Scientist: What surface does this minibinder cover on its target, a SixA phosphatase family protein from an unclassified Nocardioides?

The target sequence is EALELLTYTHDRATLAEAVRQRRRTHALVVVRHGRARARSAWRRDDAERPLLRAGEQQAERLVPLLAAYGVTRLVSSTSRRCLQTLEPYAHMTGWELETRRRLSEEGASPAGVRRVVGDALARVDHGSSLALCTHRPVLPEVFDALGLDDPGLDPGEVLVVHLRKGRVAGTERHLVR

The starting binder is MKKKLTDKDFDEIAEIAIEIVKKVGDPMEAMKLFFDEVVKDLDRENQKEALSFFGEVLKAKLR

Co-folded model of the target and the binder:
């Protein structure tokens, strides 16, 4: 760790350049919530079904990832497992954790998801970088609205969509273990 | 009041970030301290850049 940190500090000019390059595009970070308790093991409202400890660890590991892409806007489904996935970053930064029922399994529809994604794209076009957290069955509609093939995100995985002037400039995929 | 971060400003921020990561073992507390000491008083554009830099430092530590 100490040797890795020393190497990292000797490369800081290169890191600063990479960070500046990311600022020339804005990011929409699409997040699949972390590992949650199995539905078969949960007797309450499904919207209240929480993350497992592994999912909580994924949420914590998302903090440096979201920071590295300069995320200052957070949008989640109304389900607890999605809220929990973004909560460590929201708590640490004080950024508002906004909710949209249209991103939940219960409230999603093709038109509703397109509206949420469209609003998010408009905010990114105005200079925000934004994380959007949702669920496996909703993600195909999200990617369709973005004009992208669905990469098949695993729990806690993200696809970073780089936008320039409203157009996709590139993507980066990250699995947070 | 908007301040563009220069290379010298980034060098100072980098030294602060490394010092925090060395002294504060918990990554969540390290990020909170960095946010409170460096990020919160910057304008939004500079906040994004400073957060991005510290996030990369934390990612390197967590590997």

Colleague: A largely helical surface, where nonpolar side chains lie among arginines. All structures and shifts in binding here are computed predictions, unconfirmed by measurement. Each mutant is compared with the best design so far.

Scientist: What does Lys61Tyr do in the binder's third helix?

Colleague: It is predicted to be deleterious. An aromatic ring replaces a positive charge, but neither the start nor the mutant is placed reliably on the target, so contacts cannot explain it.

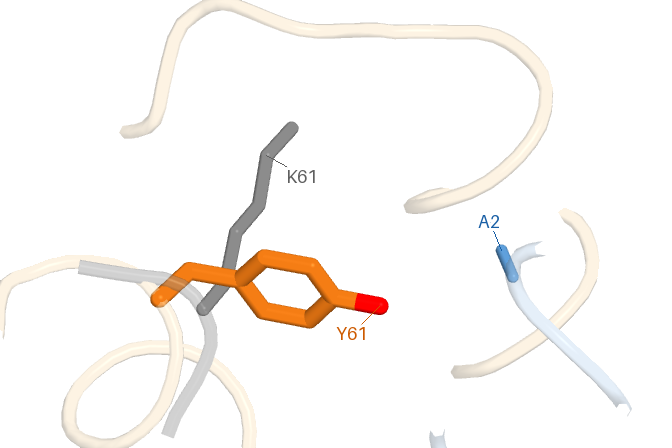
Lys61Tyr near target Ala2, with the old binder overlaid on the new pose, the old side chain gray, the new orange and target residues blue. The close-ups each come from a single predicted structure, whose polar contacts are dashed; the text follows the consensus of the predictions, so the two can differ.

Scientist: And Phe53Tyr with Lys61Glu, in that same helix?

Colleague: The pair is predicted to be neutral. Adding a hydroxyl and reversing a charge leave the binder's placement uncertain.

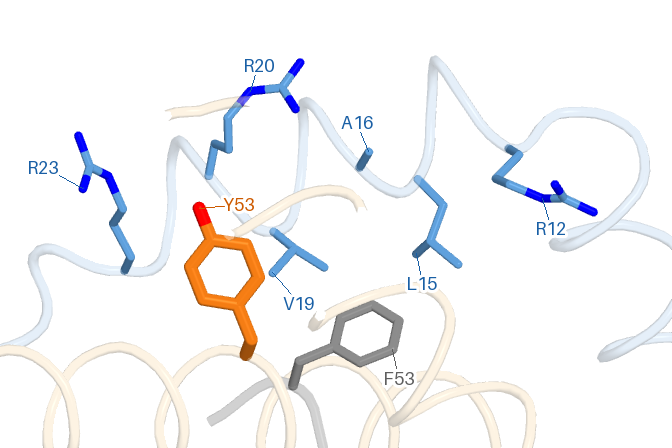
Phe53Tyr with target Leu15, Ala16 and Val19.

Scientist: What about Pro27Phe in the second helix?

Colleague: The prediction is neutral again. Phenylalanine offers more nonpolar surface, but no dependable interface emerges.

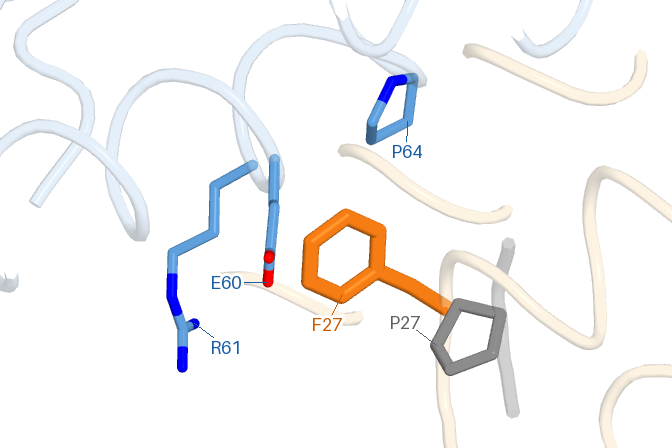
Pro27Phe with target Glu60, Arg61 and Pro64.

Scientist: Ala14Gln, Met28Glu and Leu51Met, one in each helix?

Colleague: Together they are predicted to be deleterious. Two nonpolar positions turn polar, but without a trustworthy pose the cause is unclear.

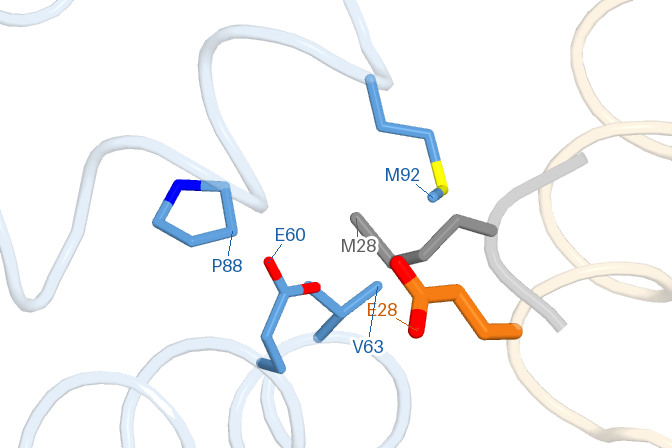
Met28Glu with target Glu60, Val63, Pro88 and Met92.

Scientist: How does Val57Ala fare?

Colleague: Trimming this third-helix side chain is predicted to be neutral, and the docking remains unresolved.

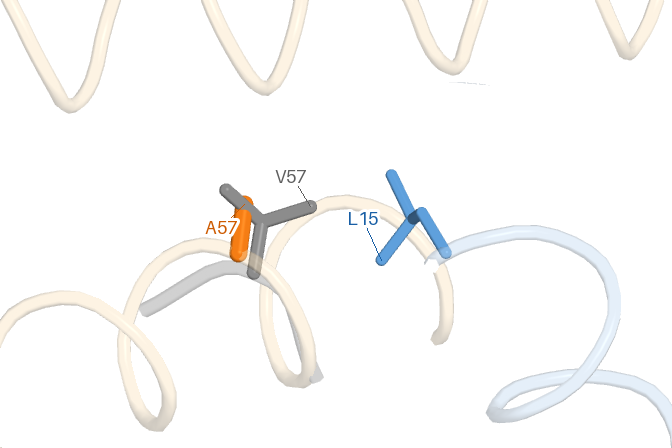
Val57Ala near target Leu15, with the old binder overlaid on the new pose.

Scientist: Lys48Tyr with Glu56Tyr?

Colleague: That mutant is predicted to be deleterious. The third helix trades two charges for bulky rings, with no reliable contacts to interpret.

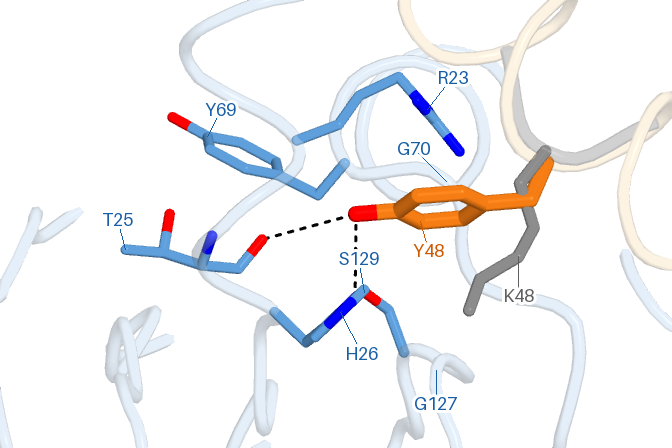
Lys48Tyr with target Arg23, Tyr69 and Gly70.

Scientist: What of Asp7His with Leu51Val?

Colleague: The predicted effect is deleterious. The first helix loses an acid and the third gains valine, a poorer helix former, but the pose is too uncertain to blame either.

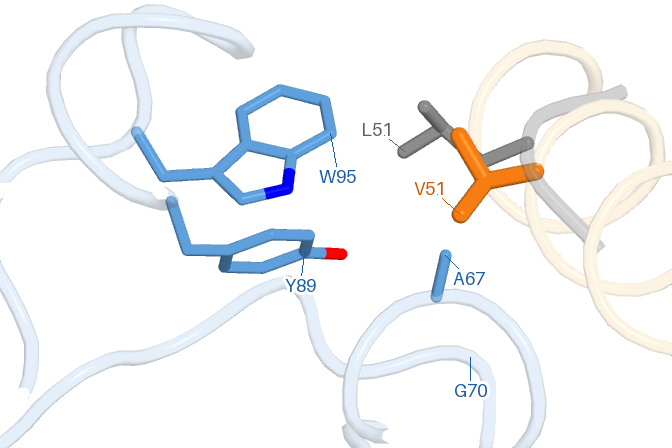
Leu51Val with target Ala67, Tyr89 and Trp95.

Scientist: And Asp11Gly, Arg44Gly and Glu45Gln?

Colleague: These are predicted to be deleterious too. Glycines might loosen the first and third helices, though no settled interface supports that inference.

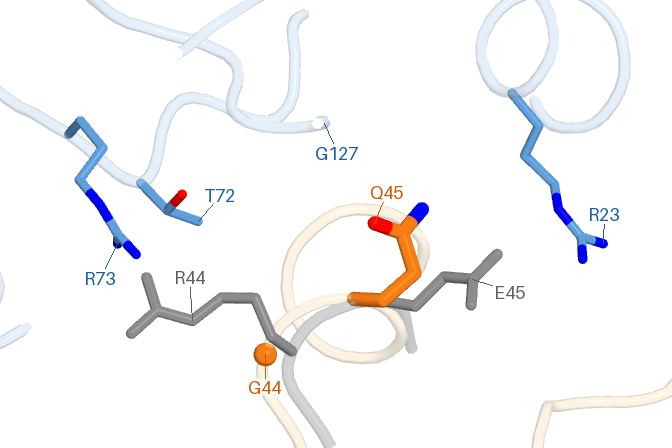
Arg44Gly and Glu45Gln with target Arg23, Thr72 and Arg73.

Scientist: Phe10Arg, in the first helix?

Colleague: Replacing that ring with a charge is predicted to be deleterious, for reasons the uncertain docking cannot reveal. The start remains the best design so far.

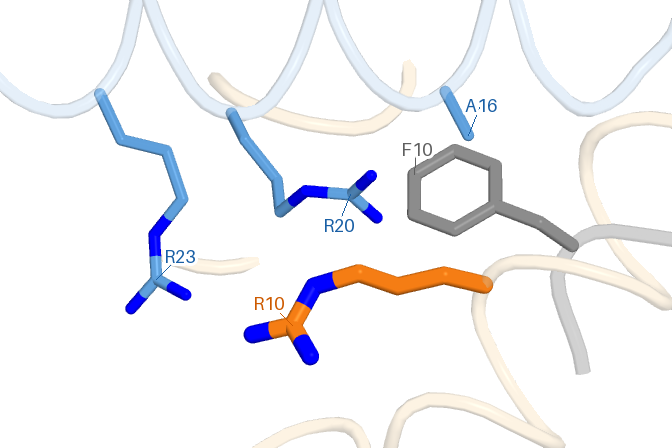
Phe10Arg with target Ala16, Arg20 and Arg23.

Scientist: What about Glu49Asp with Arg63Met?

Colleague: This pair is predicted to be beneficial and is carried forward. The binder now takes a defined position, with its third-helix Asp49 forming a salt bridge to target Arg23. Met63, in the binder's tail, makes no lasting contact. The shorter acid may suit that arginine, or shedding a positive charge may help near a basic surface; neither change is isolated.

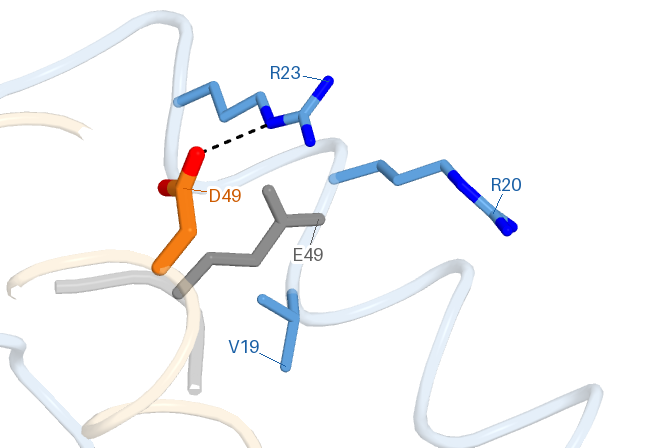
Glu49Asp with target Val19, Arg20 and Arg23.

Scientist: From there, Lys3Arg, Phe35Lys and Glu56Asn?

Colleague: They are predicted to be strongly deleterious, and the defined pose is lost. Beforehand, binder Lys3, in a loop, has no stable partner, while second-helix Phe35 rests against target Thr93 and Trp95. Binder Glu56 touches target Leu15 and Ala68 and forms a salt bridge with Arg22. Losing both aromatic packing and a charge pair could explain the damage.

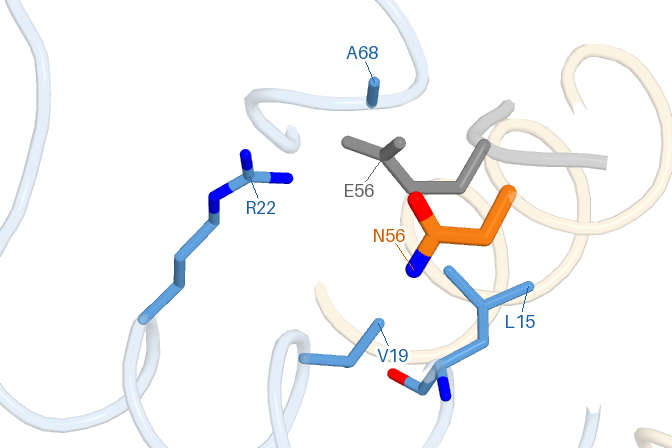
Glu56Asn near target Leu15, Arg22 and Ala68, with the mutant overlaid on the earlier pose.

Scientist: And Glu56Asn alone?

Colleague: It is predicted to be deleterious, and the placement again becomes uncertain. Uncharged asparagine cannot keep the salt bridge to target Arg22, which probably matters. The smaller penalty suggests that Lys3Arg, Phe35Lys or both add harm in the triple mutant.

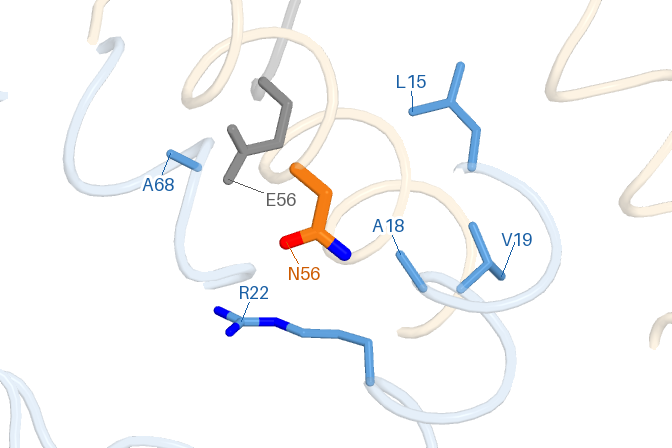
Glu56Asn with target Leu15, Val19, Arg22 and Ala68.

Scientist: Ser52Ala, Leu58Val and Lys61Tyr, all in the third helix?

Colleague: The combination is predicted to be beneficial, and all three stay. Binder Ala52 loses serine's hydrogen bonds to the backbone of target Ala68 and Gly70, but still fits against Val19 and Ala68 and keeps a backbone hydrogen bond with Ala67. Binder Val58 sits against target Pro64, which leucine only grazes. Binder Tyr61 brushes target Asp11 and Leu15, whereas lysine has no persistent partner.

Elsewhere, binder Met31 reaches target Val63, and binder Met63 replaces Leu62 against target Pro64. Closer nonpolar fit may explain the gain, but no single change earns the credit, and Lys61Tyr alone is predicted to hurt the starting design.

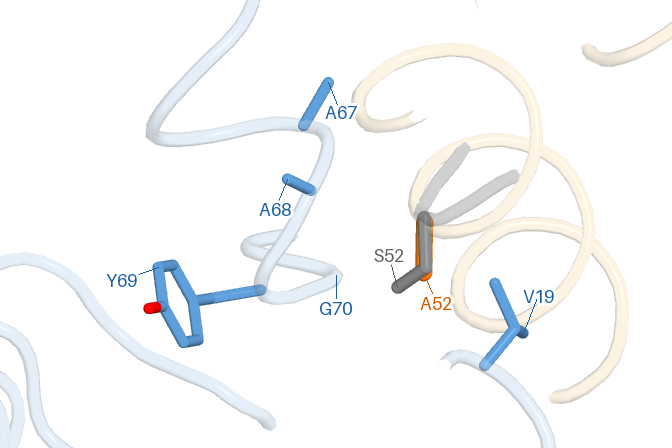
Ser52Ala with target Val19, Ala67, Ala68 and Gly70.

Scientist: What does Phe35Ile do?

Colleague: A strongly deleterious effect is predicted. The binder's ring lies against target Thr93 and Trp95, and with isoleucine no reliable pose remains. Being nonpolar is apparently insufficient here; the ring's reach or flat shape probably counts.

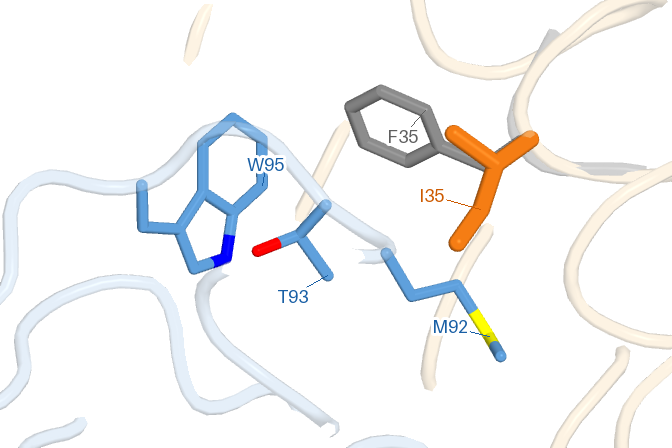
Phe35Ile with target Met92, Thr93 and Trp95.

Scientist: Ile18Leu, Phe53Gln and Ala60Met?

Colleague: This mutant is predicted to be strongly deleterious, and its docking is unresolved. In the best design so far, first-helix Ile18 meets target Arg12, binder Phe53 covers target Ala16 and Val19, and binder Ala60 has no consistent contact. Polar glutamine may suit that nonpolar patch poorly, but the other changes could contribute.

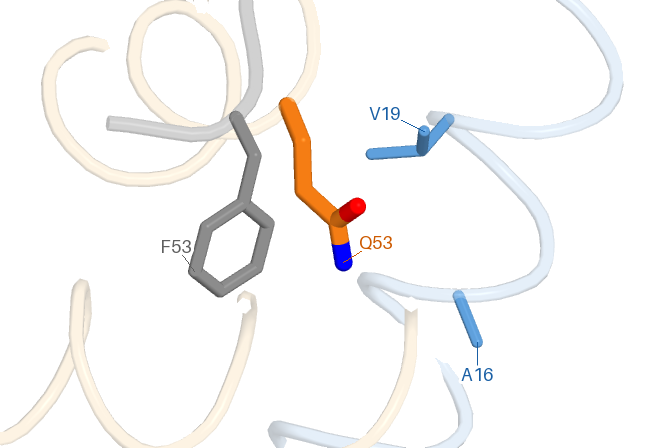
Phe53Gln with target Ala16 and Val19.

Scientist: How about Lys59Leu in the third helix?

Colleague: It is predicted to be strongly beneficial and is kept. The lysine touches target Pro64 but holds its positive charge near target Arg22. Leucine nestles against both Pro64 and Leu65, probably relieving repulsion while extending nonpolar contact.

Other contacts shift too. Binder Met28 and Phe35 gain target Met92, and binder Arg44 moves its packing from target Thr72 to Trp95. Binder Ala52 gives up target Val19 and the hydrogen bond with Ala67.

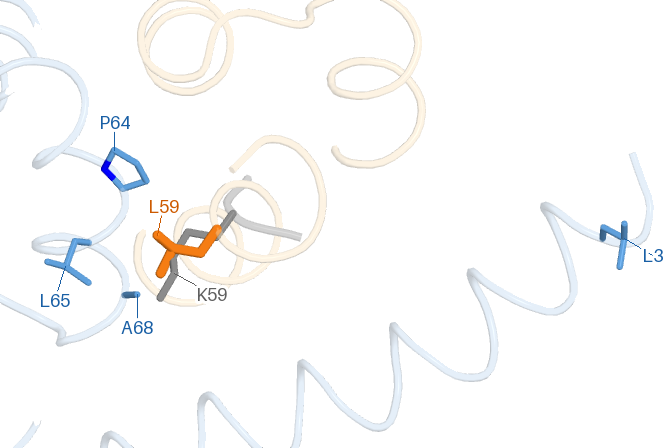
Lys59Leu with target Pro64, Leu65 and Ala68.

Scientist: And Ala14Met, Pro27Phe and Phe35Lys?

Colleague: Together they are predicted to be strongly deleterious. Binder Met14 keeps alanine's contact with target Arg12 and adds Leu15. Binder Phe27 meets target Glu60, Arg61 and Pro64, where proline has no regular partner. But binder Lys35 only skims target Met92, instead of lying against Met92 and Thr93 as phenylalanine does, and binder Leu51 loses Met92 as well. Those losses seem to outweigh the additions, consistent with Phe35Ile, although Phe35Lys is not isolated.

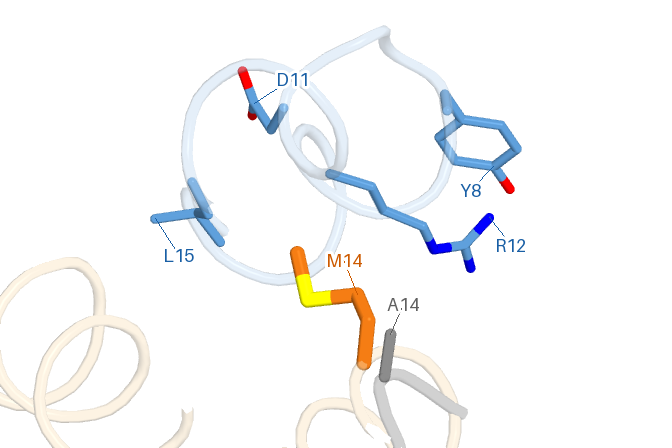
Ala14Met with target Tyr8, Asp11, Arg12 and Leu15.

Scientist: Which design is best overall?

Colleague: The one carrying Glu49Asp, Ser52Ala, Leu58Val, Lys59Leu, Lys61Tyr and Arg63Met. It has a confidently modelled interface and is predicted to bind far better than the start.

Its sequence is MKKKLTDKDFDEIAEIAIEIVKKVGDPMEAMKLFFDEVVKDLDRENQKDALAFFGEVVLAYLM

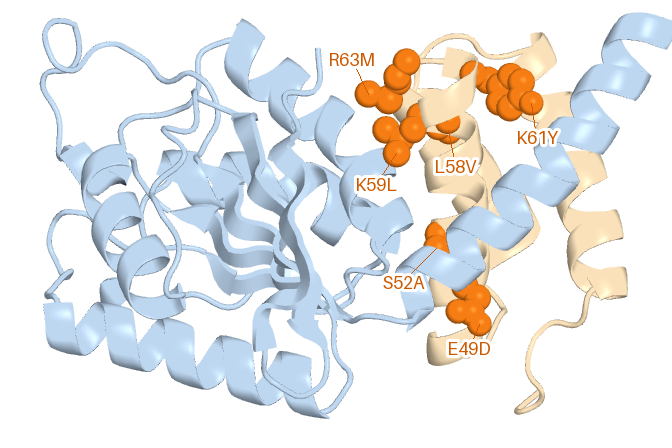
The final complex, with the target pale blue, the binder pale orange and side chains that differ from the start as orange spheres.

Scientist: So what does this target want from a binder?

Colleague: The predictions favor acids facing its arginines: binder Asp49 with target Arg23, Glu56 with Arg22, and Asp11 with Arg12. They also favor nonpolar side chains around target Pro64, supplied by binder Met31, Val58, Met63 and especially Leu59. Around target Met92 they favor the binder's aromatic Phe35, accompanied by Met28 and Leu51, while the binder's small Ala52 fits against target Ala68.

Single changes support binder Phe35, Glu56 and Leu59 most directly; the rest depend on combined changes or modelled contacts. The predictions argue against a positive charge at binder position 59, removing the acid at 56, or replacing the ring at 35 with isoleucine or, probably, lysine. More tentatively, they favor keeping binder Phe53.